Scientist: We have a nanobody designed against 5-hydroxyisourate hydrolase from Alphaproteobacteria.

The target sequence is: MGKLTTHVLDVAKGLPAAGLRLELFSLSEDNKTFITNQTTNKDGRCEQPLAQGDQFPKGIYQIEFNVGDYFKSGSAKLPGFLGIVPVQFFVENVEENYHVPLIVSPYSYSTYRGS

The starting binder is: EVQLVESGGGLVQPGGSLRLSCAASGRTFRTNVMAWFRQAPGQEREFVAGIWLYNDKPLYADSVRGRFTNSRDNSKNTLYLQMNSLRAEDTAVYYCAAGRGNVLSDTPKPSDIDYWGQGTLVTVSS

The two are predicted to dock like this:
């Protein structure tokens, strides 16, 4: 049974994004259903997988990274261009691990499926 | 604000059955689990059964597994607890609960609960 993980890199600092809040949702045609929230640790990772095993079935998911609050609460005094960064993805094979990292600066972000 | 209203409690003989209902209203925006807890006199509230809201996967305490069944109605606003093969030790006030459980755990704790109902009494006595 697979698990869902993430890693957030703050490229403005060249460091992992510590203390960045995120939420995980399950999406269906008409519904967005809250699953869990976590905050990244000092390594820019969550202490636990966002979802795992029987609680991570096939489907459409969205991680919402609160980038706006992160940049306001850090030591950087930058304007809040980005707010919530949504990353939607499809989980087809529940036996696979899904790693969905975020690379972020105050004005841009990138994501990809890692391994 | 979430409001939870339980019904269906009562007096029943050992070996009997009861069905509890929990009607939920209000916003449940950041809630991922609904559950039943129970409290006997002089005891702490204990987890009985629950259901994850995003995939309807049920959870059961070992003491009720195989005897109690969780379900939700088609509108997803009502949680049911079918209690079969009731025993004297099942006597308690049953509370409907909603909260933010750890999806990696199979037992919600009272500290995970944001909203509690008023409770419905179940008495199992001959």

Numbering runs sequentially along each chain, without an antibody scheme. How does the binder sit?

Colleague: The structures and binding effects I describe are all computed, not measured. In CDR1, the binder's R30 and N32 lie against a target strand carrying F34 and I35. R30 also forms a salt bridge with target E23, and N32 hydrogen-bonds to the I35 backbone. In CDR2, the binder's W52 and Y54 meet target loop residue Q55, while K57 pairs with target D54. CDR3 spans strand and loop, with R100 on target F34, V103 on I35, and L104 against Q48, A51 and Q52.

Scientist: The first step is R30I, replacing the arginine that rests on target E23 and F34. What happens?

Colleague: Predicted affinity is much lower, and no reliable pose emerges. Isoleucine cannot pair with a carboxylate, so losing the E23 salt bridge is a likely cause. R30 stays.

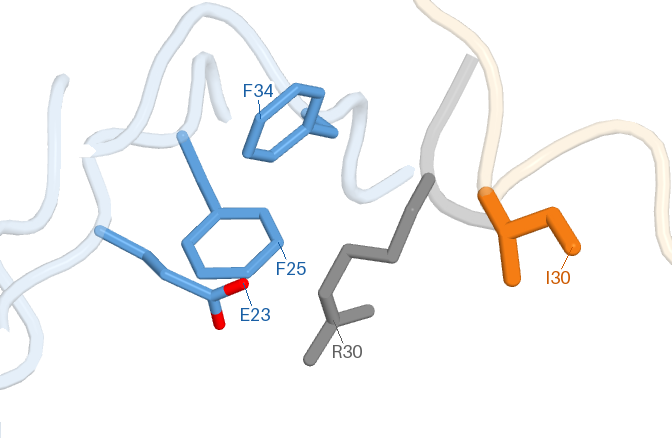
R30I is shown with the old side chain in gray, the new one in orange, and target E23, F25 and F34 in blue. Here and below, any dashes link polar atoms that lie close in one sampled model; the description keeps to bonds found in a majority of the models.

Scientist: What about R100K in CDR3, where the arginine lies against target F34?

Colleague: It outperforms the starting design in silico and becomes the parent sequence, the best so far, on which later steps build. Lysine still touches F34, while the binder's N32 stops packing against I35. These contacts don't explain the gain, though a slimmer tip than arginine's may fit more easily.

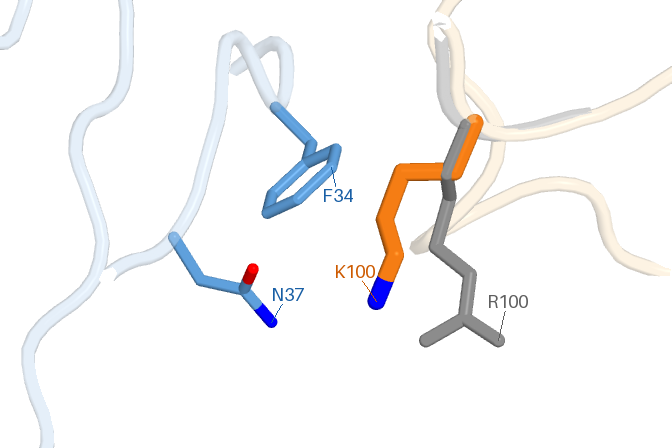
R100K is shown with target F34 and N37.

Scientist: The binder's W52 leans on target Q55. How does W52Q fare?

Colleague: It is expected to hurt badly, and the complex cannot be modelled with confidence. Tryptophan probably gives Q55 a broad, flat face to rest on and may brace CDR2, which a flexible glutamine would do poorly. We keep W52.

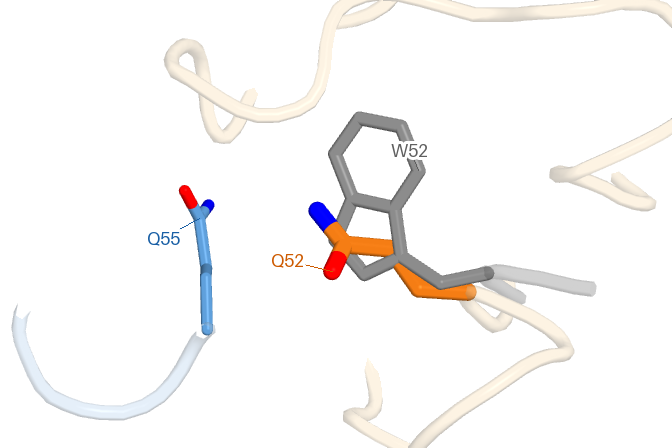
W52Q is shown with target Q55.

Scientist: In CDR3, N102 only grazes target Q48. And N102Y?

Colleague: That underperforms the parent sequence by a wide margin in silico, with no dependable pose. The ring may be too large for the space between the target's strand and loop, so even a lightly engaged residue could have little room to grow. N102 remains.

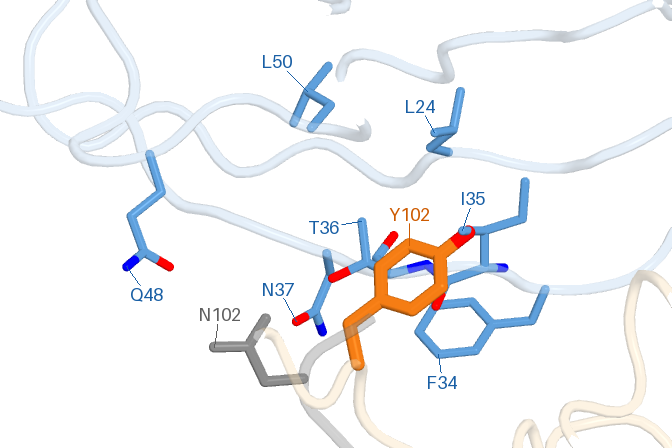
N102Y, overlaid on the earlier design's pose, is shown with nearby target residues including T36, N37, Q48 and L50.

Scientist: The binder's S105 makes a faint contact with target Q55. What does S105I do?

Colleague: Predicted affinity is about the same. Isoleucine finds no lasting contact with the target, so its extra hydrophobic surface apparently goes unused. The substitution is not carried forward.

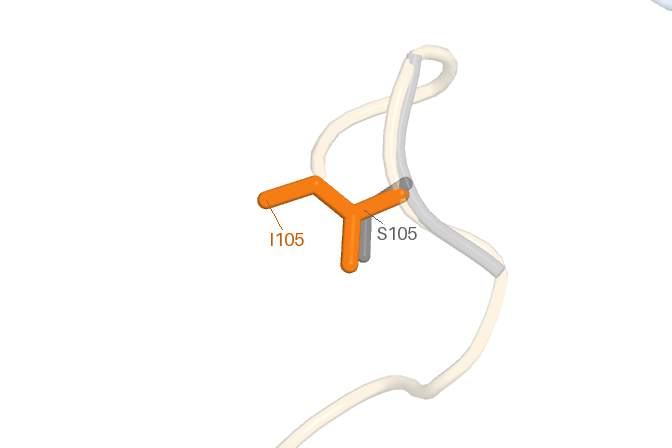
S105I is shown, with no target residue near enough to draw.

Scientist: V103 in CDR3 sits on target I35, and its backbone hydrogen-bonds to Q55. How about V103Q?

Colleague: It performs on a par with the parent sequence in silico. Glutamine keeps the backbone bond, lies against target I35, T36 and Q55, and hydrogen-bonds to the L50 backbone. The binder's N55 also gains a hydrogen bond to target Q55. The cost of pulling a polar amide out of water may cancel these additions, and we stay with valine.

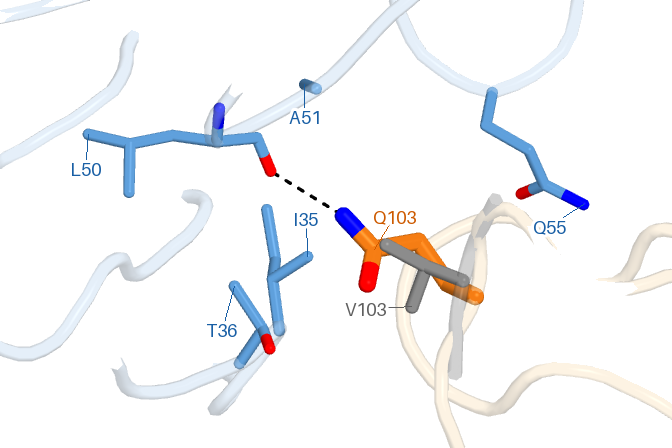
V103Q is shown with target I35, T36, L50, A51 and Q55.

Scientist: Back to the binder's R30, with its salt bridge to target E23 and packing on E23 and F34. What comes of R30K?

Colleague: It is expected neither to help nor to hurt. Lysine gives up the packing on E23 but preserves the salt bridge and the F34 contact. Alongside R30I, this suggests that a long, positively charged side chain is what counts. The parent sequence keeps arginine.

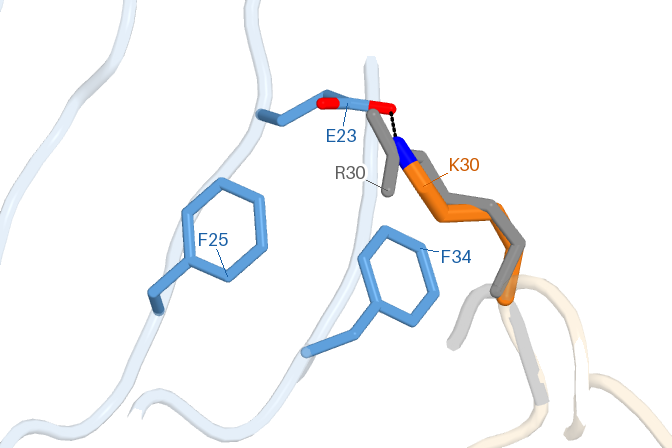
R30K is shown with target E23, F25 and F34.

Scientist: The binder's K100 rests on target F34. What is the effect of K100Q?

Colleague: There is no appreciable change in predicted affinity. Glutamine touches F34 too, so this position seems not to need a charge. Both residues can lay methylene groups against the ring without arginine's broad guanidinium group. K100 is retained.

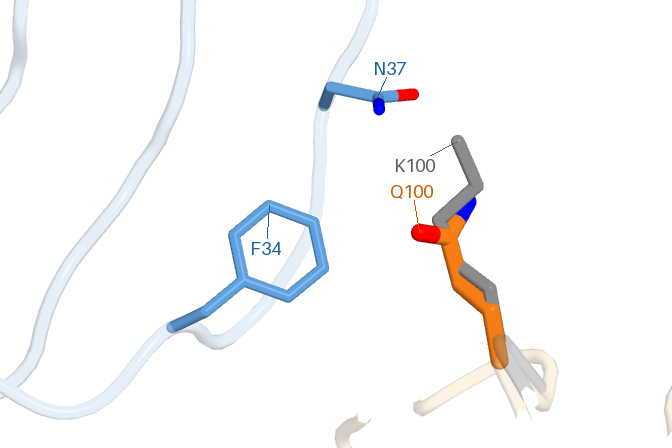
K100Q is shown with target F34 and N37.

Scientist: And W52R, at the binder tryptophan that meets target Q55?

Colleague: Predicted affinity is far lower, and no convincing binding mode is found. Arginine is large and has a flat end, yet it replaces tryptophan no more successfully than glutamine does. I infer that the rigid aromatic ring matters, and W52 stays.

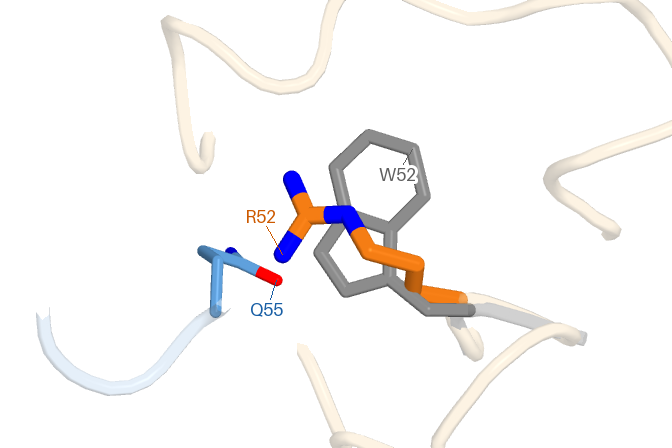
W52R, overlaid on the earlier design's pose, is shown with target Q55.

Scientist: The binder's V103 still has its contact with target I35 and its backbone bond to Q55. What does V103I give?

Colleague: This is expected to help, and it joins R100K in the parent sequence. Isoleucine preserves both interactions and also packs against target A51 and Q55. The hydrogen bond from binder N55 to target Q55 appears again, but it also comes with V103Q, so it is unlikely to explain the gain alone. More probably, the extra carbon fills nonpolar space between I35 and A51.

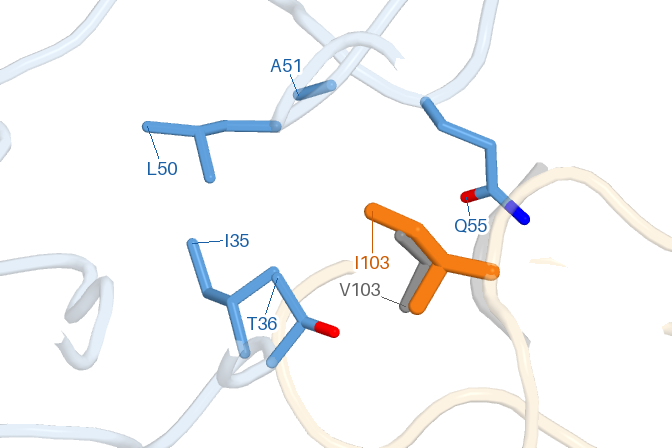
V103I is shown with target I35, T36, L50, A51 and Q55.

Scientist: The binder's Y54 now lies against target T33, I35 and Q55, and hydrogen-bonds to both the backbone and side chain of Q55. What about Y54I?

Colleague: In silico it underperforms severely, leaving no trustworthy pose. Isoleucine lacks the ring's reach and has no hydroxyl, so it probably cannot link the strand to the loop as tyrosine does. We keep Y54.

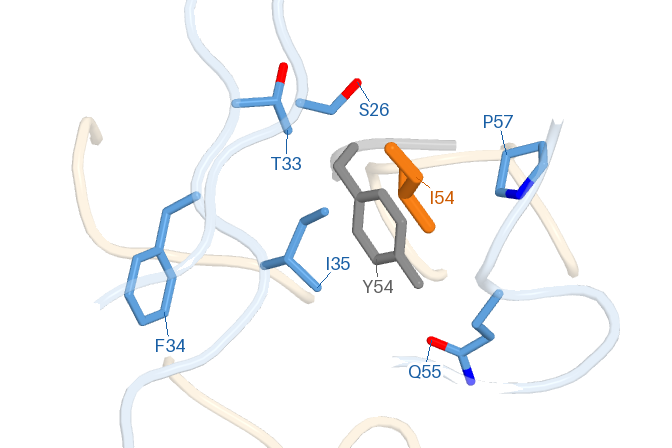
Y54I is shown with nearby target residues including T33, I35 and Q55.

Scientist: T31 in CDR1 just brushes target F34. How does T31K do?

Colleague: Expect it to hurt a great deal, and the binder's placement becomes uncertain. So slight a contact doesn't account for that. Perhaps threonine helps shape the loop that presents the binder's R30 and N32. T31 remains.

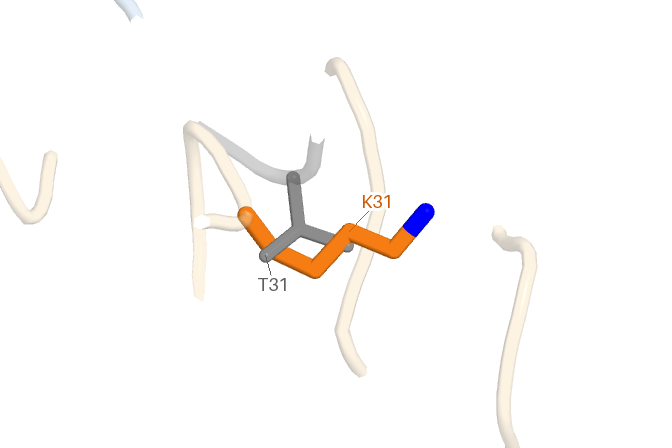
T31K, overlaid on the earlier design's pose, is shown with no target residue near enough to draw.

Scientist: P108 in CDR3 has no persistent contact with the target. What happens with P108V?

Colleague: Predicted affinity is higher, so it enters the parent sequence. Valine makes no lasting target contact either, but the binder's K57 now packs against target D54, its salt-bridge partner. The effect seems indirect. Removing proline's backbone constraint might let CDR3 settle differently, though the contacts don't establish that.

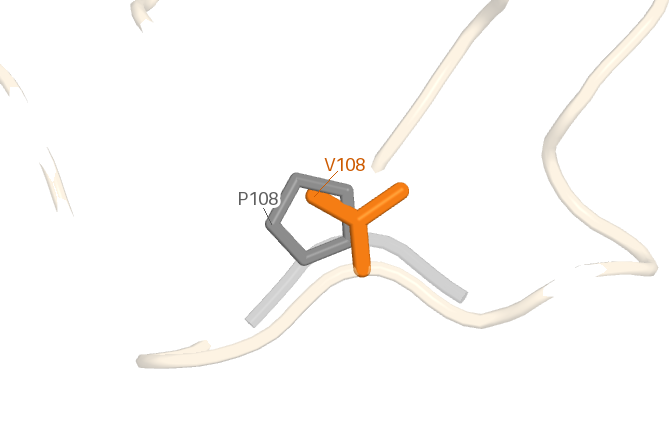
P108V is shown, with no target residue near enough to draw.

Scientist: The binder's N55, in CDR2, hydrogen-bonds to target Q55. And N55H?

Colleague: It underperforms heavily in silico, and no pose can be assigned with confidence. Histidine can form hydrogen bonds, but its larger ring may miss the required geometry or disturb the CDR2 turn. Asparagine stays.

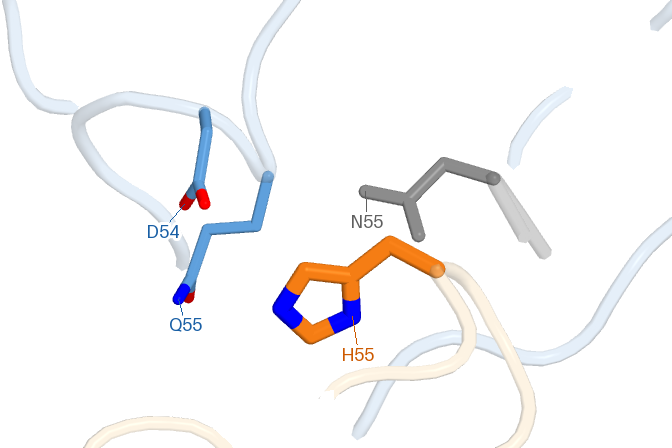
N55H is shown with target D54 and Q55.

Scientist: The binder's R30 now touches target F25 as well as E23 and F34, with its salt bridge intact. What does R30L do?

Colleague: Predicted affinity is lower. Leucine holds on to F34 but loses F25 and all interaction with E23. Both hydrophobic substitutions here do worse while lysine is tolerated, which points to the charge pair as important. R30 is kept.

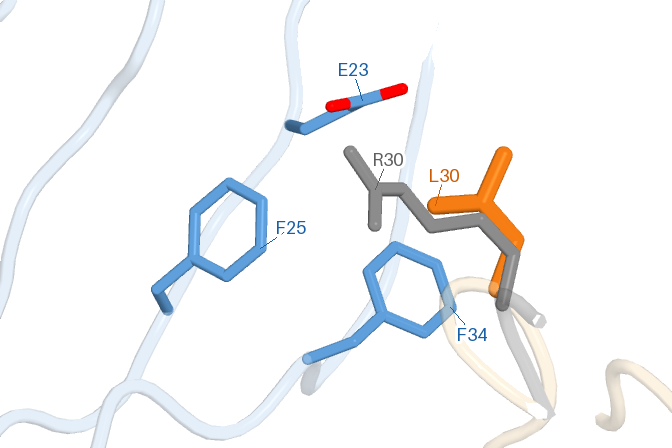
R30L is shown with target E23, F25 and F34.

Scientist: Which design comes out best overall?

Colleague: The one with R100K+V103I+P108V. Its predicted affinity is much higher than the starting design's, although confidence in the modelled interface is only moderate.

Its sequence is: EVQLVESGGGLVQPGGSLRLSCAASGRTFRTNVMAWFRQAPGQEREFVAGIWLYNDKPLYADSVRGRFTNSRDNSKNTLYLQMNSLRAEDTAVYYCAAGKGNILSDTVKPSDIDYWGQGTLVTVSS

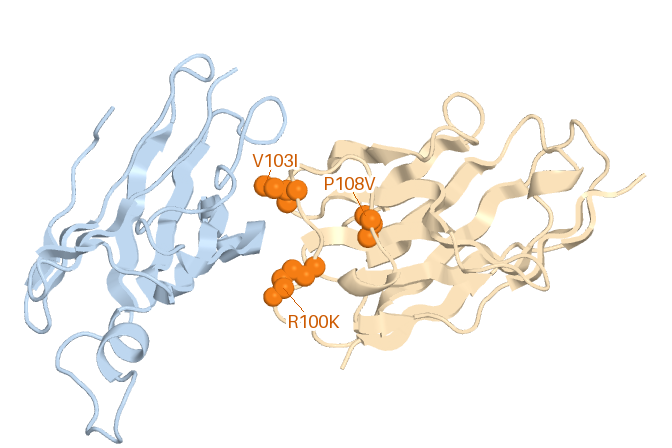
The final complex is shown with the target in pale blue, the binder in pale orange, and the side chains that differ from the start as orange spheres.

Scientist: So what does this target want from a binder?

Colleague: The predictions favor a long, positive side chain at binder position 30, pairing with target E23 beside F34. Around target Q55, they favor the binder's aromatic W52 and Y54 and the small amide of N55. Position 103 does best with isoleucine between target I35 and A51, and position 100 with lysine or glutamine on F34. Away from the contact surface, valine is preferred to proline at 108.

The binder's N32 on the target I35 backbone, K57 on target D54 and L104 on the loop from Q48 to Q52 complete the modelled interface, though no substitution tests them. The predictions argue against hydrophobic replacements at binder position 30, removing the aromatic rings at 52 and 54, and putting lysine at 31, histidine at 55 or tyrosine at 102.